# Fitting a nanobody to a helical face of Soj

How does a binder cover a greasy patch of helix when charged side chains crowd around it? That is the problem at this site on Soj, the bacterial sporulation initiation inhibitor. Its leucine, isoleucine, valine and aromatic side chains invite burial, while the neighbouring lysines, arginines and carboxylates need either water or a polar partner.

The target sequence: MINRKTIAIANQKGGVGKTNITFNLSGALAERKKRILLIDLDQQGNLSSALLNNIYNLDTTIVDILLDDATPVTQVIQKTSFPNIDIIPSNIDLSRIDIHLAAEPDAQYFLVDKLKEIRDSYHYIFIDCPPSLGLATRIGLVAADEVIIPLECHEWAVKGTAYLRGAIAKIRKRANPKLKIMGYLINRFDGRRKLEEIYRDTILESFKGKVFKVHLKNSVKYAETATFKMPITSYLPSSEQAEEYRKLAREILGYG

The starting nanobody: QVQLVESGGGLVQAGGSLRLSCAASGSISSINIMGWYRQAPGKQRELVAAISNKGKAGYADSVKGRFTISRDNAKNTVYLQMNSLKPGDTAVYYCNLDLFEAEDFVEYWGQGTQVTVSS

Here is the predicted structure of the unmutated complex.
């Protein structure tokens, strides 16, 4: 089985840890010598800020390849200080796509078309989608082979998955028939709270086979990774948190 | 299609008790969560208690020890026993049913029943 995949990390709800998951998972895969490209599709640029300095003065960003067909994707790829991790960064300029591409019927294909130029250069391409179901998320989902859906085990997070599932179904019907949900990733789990146990158990029973075995626990150490700009496997390599991400990486690689 | 019919609301003095019930009509899947939410004027709807089809119950911190959720699966009915009521419990109480079918999710809501706790 070829292990070259483009994976979107998506949920329409903000604050579910998409960027932190993208950042730390890339570190765990790079630790295993996988070449990783990260694509930041959020105008807030949080992923880009975790990996680069001063995202407000970037010469090139994702916007340049979305708004100009002539710009090669290689011009917007930047190396990071972490071996095997490159990034296509974003900042507030990404907000322009909603206006500039409003009348473009094929806008949803612009990223996937650019990625064809470099598809064999990376083992994994991760697309960090914004917390919305707008054009940027659609662009990311059309470019992806599979989607990881971060999910907190509480009532409003579970209720909110229907909107994302509906968006995925519409994209699969027409724009990207190969798109699959790789899995639901339980994040910020607190096993001491009975309400969280109820939702986790129901998710596991109902979504059987589509939930990652590792459940990421709530920890301030994950917030520290963003502050210190270091993936958890580099920041605290012997920690329980680093091992959680190594387990997640093994699941994605097919080792179980 | 599922319909939820609530009953048991009303006016009660502080320290008193009420029992809410909610019957679900129609066919429901075996994997589900029934619950009670409440909404006071000018506030967001909040979860009060939830109970799975297997009987595991959970509560918001504000009602722990005072409220008890239970269900009768044969009748597709959920109950909320509310004891030691406080004026801050005054709200419209909504029954909720979350159905989980084949990786799909469907939610149903009742019309709500007013609970008023006088001081």
């Amino acid at each position: 089985m070829i292990n070259r995949k483009t994976i979107a990390i998506a949920n329409q709800k903000g604050g579910v840890g998409k960027t932190n998951i993208t950042f730390n998972l890339s570190g765990a895969l790079a630790e295993r010598k996988k070449r990783i490209l990260l694509i930041d599709l959020d105008q807030q640029g949080n992923l880009s800020s975790a990996l680069l300095n001063n995202i407000y003065n970037l010469d090139t960003t994702i916007v340049d390849i979305l708004l100009d067909d002539a710009t090669p994707v290689t011009q917007v790829i930047q190396k990071t200080s972490f071996p095997n991790i490159d990034i296509i960064p974003s900042n507030i300029d990404l907000s322009r796509i909603d206006i500039h591409l409003a009348a473009e019927p094929d806008a949803q294909y612009f990223l996937v078309d650019k990625l064809k130029e470099i598809r064999d250069s990376y083992h994994y391409i991760f697309i960090d989608c914004p917390p919305s179901l707008g054009l940027a998320t659609r662009i990311g989902l059309v470019a992806a082979d599979e989607v990881i859906i971060p999910l907190e085990c509480h009532e409003w997070a579970v209720k909110g998955t229907a909107y994302l599932r509906g968006a995925i179904a519409k994209i699969r019907k027409r724009a990207n028939p190969k798109l699959k949900i790789m899995g639901y990733l339980i994040n910020r789990f607190d096993g001491r709270r009975k309400l969280e146990e109820i939702y986790r158990d129901t998710i596991l029973e109902s979504f059987k086979g589509k939930v990652f075995k590792v459940h990421l626990k709530n920890s301030v150490k994950y917030a520290e990774t963003a502050t210190f700009k270091m993936p958890i496997t580099s920041y605290l390599p012997s920690s329980e948190q680093a091992e959680e991400y190594r387990k997640l990486a093994r699941e994605i690689l097919g080792y179980g | 299609q599922v319909q939820l019919v609530e009953s048991g609301g009303g006016l009660v003095q502080a320290g008193g008790s009420l029992r809410l019930s909610c019957a679900a009509s129609g066919s429901i899947s075996s994997i589900n969560i029934m619950g009670w939410y409440r909404q006071a004027p000018g506030k967001q709807r909040e979860l009060v208690a939830a109970i799975s089809n297997k009987g595991k119950a959970g509560y918001a911190d504000s009602v722990k020890g005072r409220f008890t959720i239970s269900r009768d699966n044969a009748k597709n009915t959920v109950y909320l026993q509310m004891n030691s009521l406080k004026p801050g419990d005054t709200a419209v109480y909504y029954c909720n049913l979350d159905l989980f079918e084949a990786e799909d999710f469907v939610e149903y809501w009742g019309q709500g029943t007013q609970v008023t706790v006088s001081s």

Nothing here has been measured; the structures and the effects on binding are all computed predictions. Numbering is sequential along each chain and follows no antibody scheme.

In the starting model, the nanobody's CDR1 and CDR2 lie against the Soj helix that carries Ile198, Thr202 and Glu205. CDR3 reaches from the end of that helix to Soj's Val158, Lys159 and Arg165, and the framework leans on Soj's Glu155, Trp156 and Leu195. Each variant is made from, and compared with, the best design so far, which I call the baseline.

## CDR2 and the middle of CDR3

The first variant combines G58L and F100S. Gly58 in CDR2 grazes Soj's Lys194, Leu195 and Ile198, while Phe100 in CDR3 rests on Soj's Val158, Thr202 and Ser206. The pair seems to diminish predicted affinity sharply, and the starting design remains the baseline. No reliable pose emerges, so there are no new contacts to read. Serine may leave a hollow where the ring lay, leucine may crowd the helix, or both.

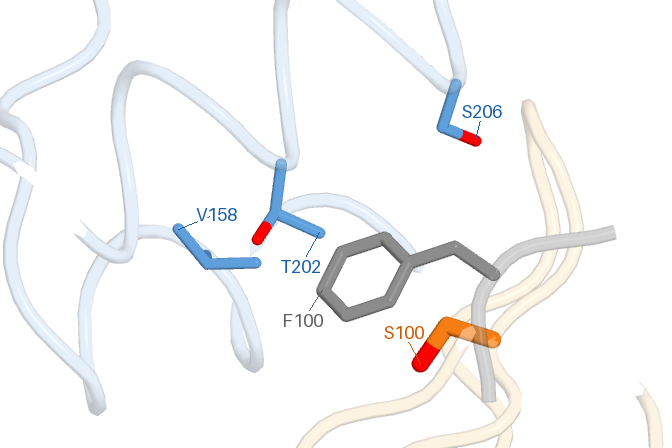
F100S laid onto the earlier pose beside Soj's Val158, Thr202 and Ser206, with the old side chain gray, the new one orange and the target's residues blue. Throughout, dashed lines are the polar contacts of just the one model drawn; only those that persist from model to model count as bonds in the text.

Next come D98S and E103F, both in CDR3. Asp98 forms a salt bridge with Soj's Lys159, and Glu103 makes a backbone hydrogen bond to Soj's Arg165 while lying against its Phe207 and Lys210. This variant is predicted to engage the target far less strongly than the baseline, and is dropped. Its position on Soj is uncertain. Removing carboxylates from a loop that faces basic residues is a plausible cause, though I cannot divide the blame between them.

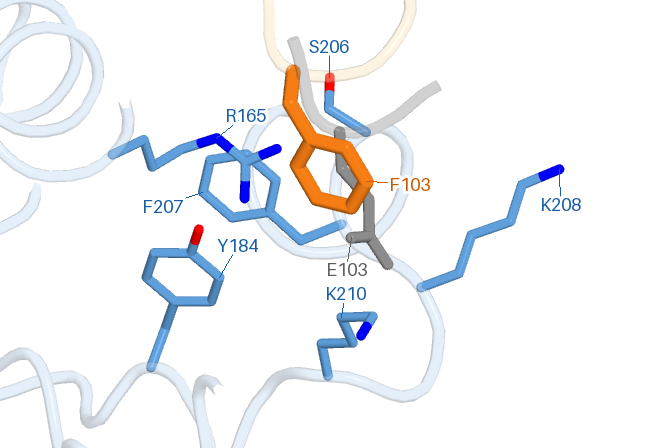
E103F with Soj's Arg165, Phe207, Lys210 and their neighbours.

K56Y and E103W exchange charged side chains for aromatic ones. Lys56 in CDR2 pairs with Soj's Glu197 and Asp201 and lies across its Ile198, while the binder's Glu103 sits by Soj's Arg165, Phe207 and Lys210. If we introduce both, we can expect much looser binding, so neither is kept. The complex has no trustworthy arrangement. My inference is that the rings cannot make up for the lost charge complementarity, or are too bulky to fit.

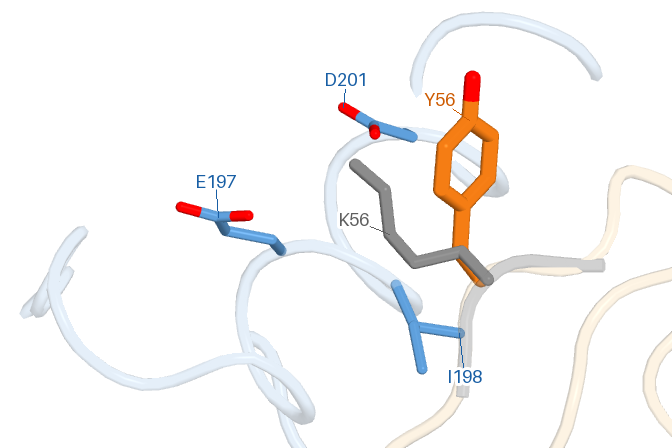
K56Y laid onto the earlier pose, with Soj's Glu197, Ile198 and Asp201.

## CDR3 beside Soj's Val158 and Lys159

V106T and E107D lie toward the end of CDR3. Val106 has no lasting contact with the target, and Glu107 forms a salt bridge with Soj's Lys159. Introduced into this binder, the pair is a predicted improvement for binding, and both replacements enter the baseline. Asp107 keeps the salt bridge, and Thr106 finds no regular partner on Soj, so the contacts do not explain the gain. Either replacement could be responsible.

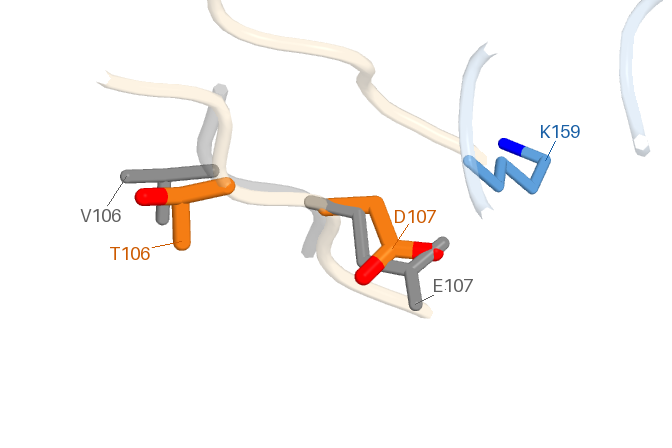
E107D and V106T, shown with Soj's Lys159.

F100Y adds a hydroxyl to the binder's ring that covers Soj's Val158, Thr202 and Ser206. What it does to modelled binding is strengthen it, and Tyr100 is carried forward. The ring still lies on Soj's Val158 and Thr202, though no longer on Ser206. Packing also lapses between the binder's Ile31, Ile33 and Tyr37 and Soj's Ser206, Tyr199 and Trp156, respectively. The gain belongs to this lone replacement, yet no new contact accounts for it. Perhaps a ring with a polar tip suits these partly polar surroundings.

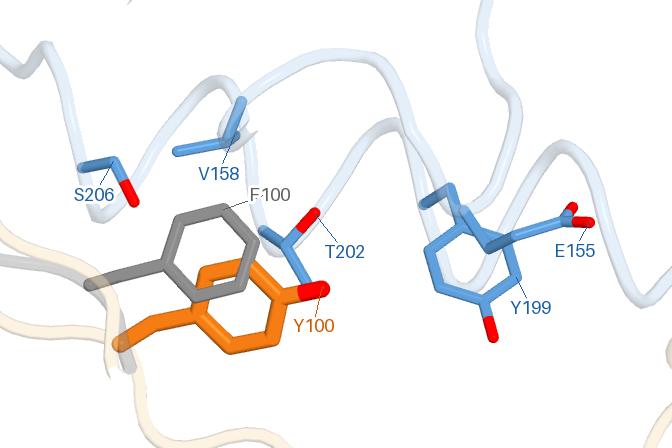
F100Y among Soj's Glu155, Val158, Tyr199, Thr202 and Ser206.

## Along the Soj helix from Lys194 to Glu205

A50L and G58L enlarge two CDR2 residues. Ala50 just brushes Soj's Leu195, Ile198 and Tyr199, and Gly58 is similarly close to its Lys194, Leu195 and Ile198. The leucines seem to diminish computed affinity greatly, and the baseline stands. The model cannot place the variant with confidence. A light contact can look like room to fill, but small residues here may be what lets the helix come close.

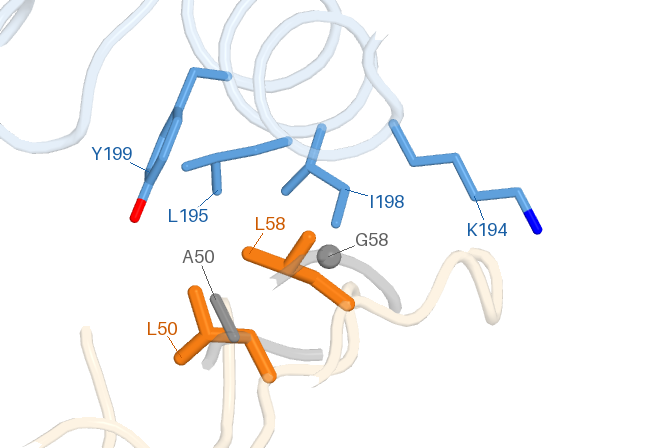
G58L and A50L facing Soj's Lys194, Leu195, Ile198 and Tyr199.

Another variant joins I31L with G58S. Ile31 in CDR1 leans on Soj's Glu205, and the binder's Gly58 skims the other end of that helix. The variant is expected to engage Soj much less strongly than the baseline, and is set aside.

Oddly, its contacts look richer. Leu31 reaches Soj's Thr202, Glu205 and Ser206, while Ser58 presses against Soj's Lys194 and Leu195 and hydrogen bonds to the latter's backbone. Among other additions, the binder's Tyr37 hydrogen bonds to Soj's Glu155 and the binder's Lys54 pairs with Soj's Glu205. However, framework Asp61 loses its salt bridge to Soj's Arg193. That loss, or strain from replacing a glycine, may matter, but the contacts alone do not explain so large a drop.

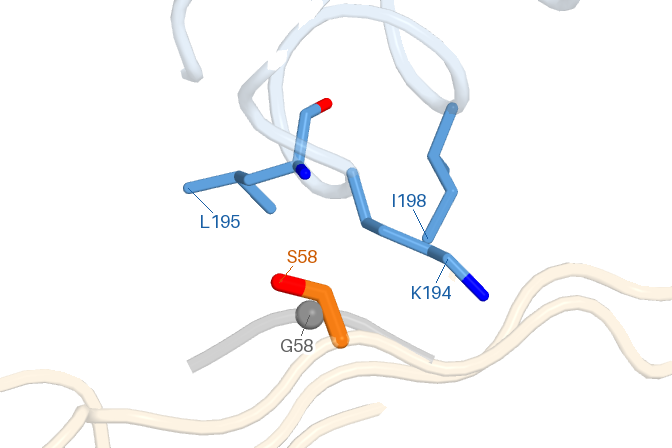
G58S beside Soj's Lys194, Leu195 and Ile198.

A50D puts a carboxylate where the binder's methyl group lightly meets Soj's Leu195, Ile198 and Tyr199. If we introduce it, the prediction is far looser binding, so alanine stays. No dependable pose is found. Aspartate would probably have to shed water against a largely nonpolar surface, and its size may count against it too, which would fit the earlier result with leucine.

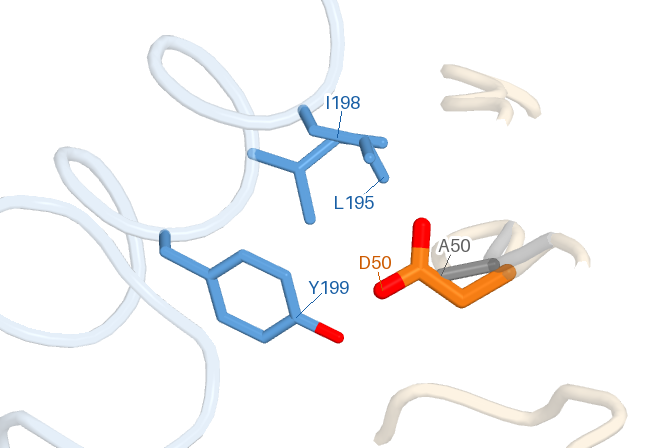
A50D laid onto the earlier pose, with Soj's Leu195, Ile198 and Tyr199.

## The surface around Soj's Thr202

E103D and F105W shorten one CDR3 side chain and enlarge another. In the current baseline, Glu103 has its backbone hydrogen bond to Soj's Arg165, touches Phe207 and forms a salt bridge with Lys210, while Phe105 lies along Soj's Lys159. Together the replacements are a major setback for predicted binding, and are discarded.

Asp103 holds no stable contact, and Trp105 lies instead on Soj's Thr202 and Glu205, with a hydrogen bond to Ser206. The binder's Tyr100 leaves Soj's Val158 and Thr202 for Glu205, while the binder's Asp98 regains a bridge to Soj's Lys159 that the baseline lacks. Conservative as they look, these replacements appear to rearrange how the loop sits.

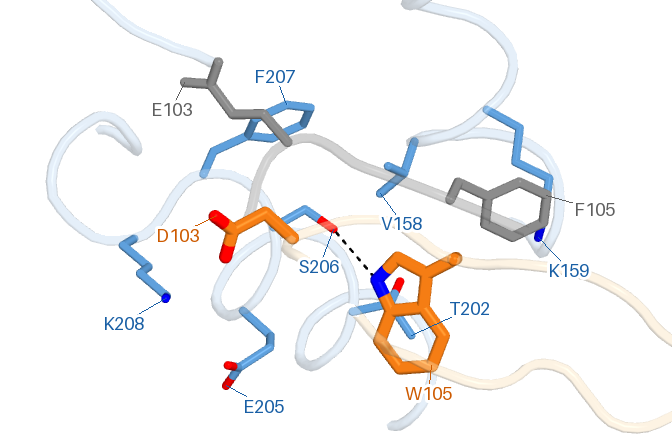
F105W and E103D, with Soj residues including Lys159, Thr202, Glu205, Ser206 and Phe207.

Y100L and E101D alter neighbours in CDR3. Tyr100 covers Soj's Val158 and Thr202, whereas Glu101 has no persistent partner. What the pair does to computed binding is weaken it severely, and the baseline is unchanged. Leu100 meets Soj's Val158, Tyr199 and Thr202 and makes a backbone hydrogen bond to Ser206, which Asp101 grazes. But the nanobody shifts, and despite some new contacts elsewhere, its Asp61 parts from Soj's Arg193 and its Glu103 from Soj's Arg165 and Phe207. I suspect the flat ring helps set the pose, though E101D could contribute.

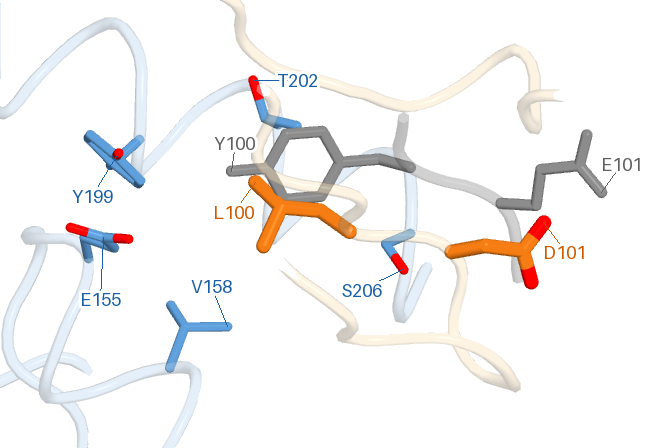
Y100L and E101D near Soj's Val158, Tyr199, Thr202 and Ser206.

I33Y changes the CDR1 residue that sits against Soj's Ile198 and Thr202. It seems to diminish predicted affinity a great deal, and isoleucine is retained. The variant has no well-defined placement on the target. Most likely a long, rigid ring cannot fit where a compact branched side chain meets the helix.

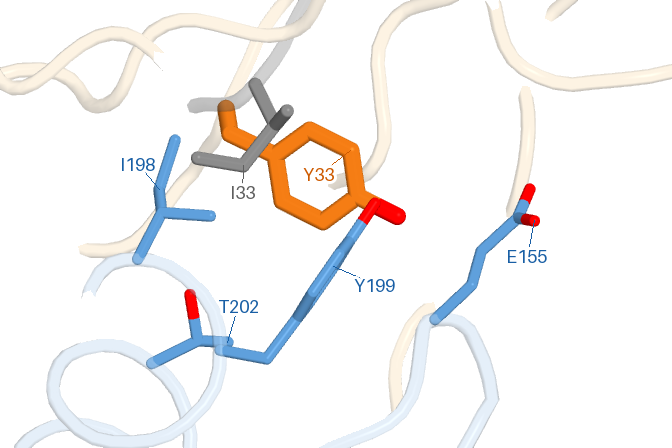
I33Y with Soj's Glu155, Ile198, Tyr199 and Thr202.

## Binder position 107 and Soj's Lys159

Y100D and D107Y make a ring and an acid trade places in CDR3. Tyr100 rests on Soj's Val158 and Thr202, and Asp107 pairs with Soj's Lys159. This variant is modelled as engaging the target far less strongly than the baseline, and goes no further. No convincing pose remains. Presumably it suffers from bringing charge to a packing surface, from depriving the lysine of its partner, or from both.

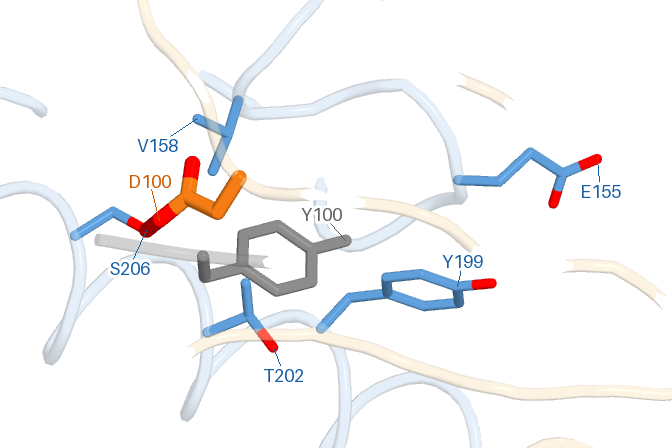
Y100D with Soj's Val158, Thr202 and nearby residues.

E101L comes with D107E, which restores the starting residue there. The binder's Glu101 makes no consistent contact, and its Asp107 bridges to Soj's Lys159. If we introduce these, predicted binding holds about steady, and the baseline is kept. Leu101 has no regular partner either, and Glu107 maintains the salt bridge. Either acid apparently serves, which cautions against crediting the earlier gain to E107D alone.

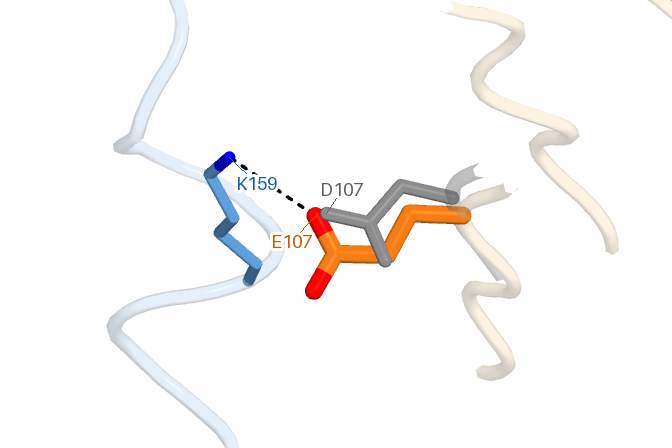
D107E beside Soj's Lys159.

D107N keeps the shape of the aspartate that pairs with Soj's Lys159 but removes its charge. Introduced alone, it is a setback for predicted binding, so Asp107 stays. Asn107 makes only glancing contact with the lysine. Since an amide cannot form the salt bridge, this is the cleanest evidence that the negative charge matters here.

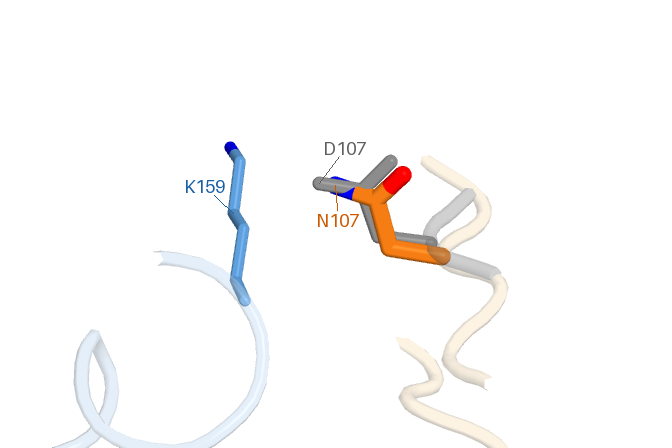
D107N beside Soj's Lys159.

## The edge at Soj's Glu205 and Ser206

I31L now comes with A102G. Ile31 in CDR1 touches Soj's Glu205, and Ala102 in CDR3 just reaches Soj's Ser206. What the pair does to expected binding is strengthen it, and both join the baseline. Leu31 lies on Soj's Thr202 as well as Glu205, while Gly102 still only skims Ser206. The binder's Ile33 recovers its contact with Soj's Tyr199, and the binder's Glu103 adds a salt bridge to Soj's Arg165.

Leucine may fit the helix better, or glycine may let CDR3 turn Glu103 toward the arginine; the variant does not separate them. It does suggest that G58S was the more likely liability when paired with I31L.

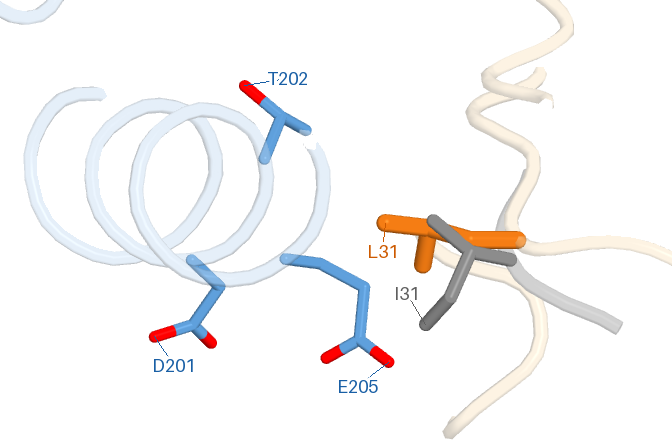
I31L with Soj's Asp201, Thr202 and Glu205.

## The whole interface

The best design carries I31L, F100Y, A102G, V106T and E107D. It is predicted to bind far better than the starting nanobody, and its interface is modelled with confidence.

Its sequence: QVQLVESGGGLVQAGGSLRLSCAASGSISSLNIMGWYRQAPGKQRELVAAISNKGKAGYADSVKGRFTISRDNAKNTVYLQMNSLKPGDTAVYYCNLDLYEGEDFTDYWGQGTQVTVSS

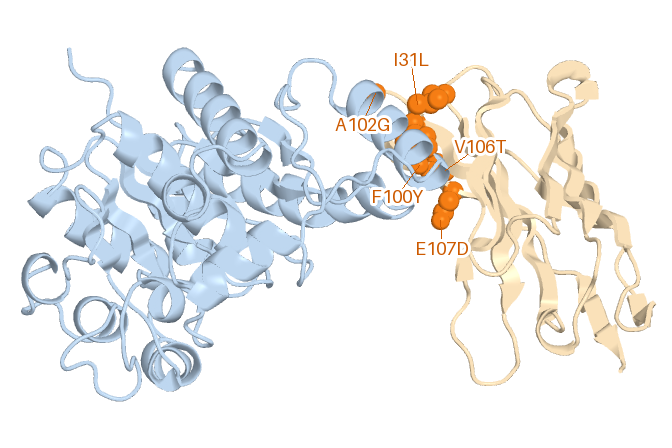
The whole final complex, with Soj pale blue, the nanobody pale orange and the side chains that differ from the start as orange spheres.

The predictions favor a closely fitted, largely nonpolar centre. That means an aromatic ring at binder position 100, preferably tyrosine, over Soj's Val158 and Thr202, and aliphatic side chains at binder positions 31 and 33 along the helix from Soj's Ile198 to Glu205. The binder's Phe105 covers Soj's Lys159. Framework Tyr37 and Leu47, which were never varied, meet Soj's Glu155, with Leu47 also reaching its Leu195 and Tyr199.

Around that centre they favor matched charges: an acid at binder position 107 for Soj's Lys159, glutamate at 103 for Soj's Arg165 and Lys210, lysine at 56 for Soj's Asp201, and aspartate at 61 for Soj's Arg193. Of these, only the charge at 107 is tested in isolation.

They favor keeping the binder's Ala50 and Gly58 small, and they argue against an acid at 50, a bulky ring at 33 or a neutral amide at 107. On the less certain evidence of paired replacements, they also argue against removing the ring at 100, enlarging it at 105, shortening Glu103, or trading the charges at 56 and 103 for aromatics.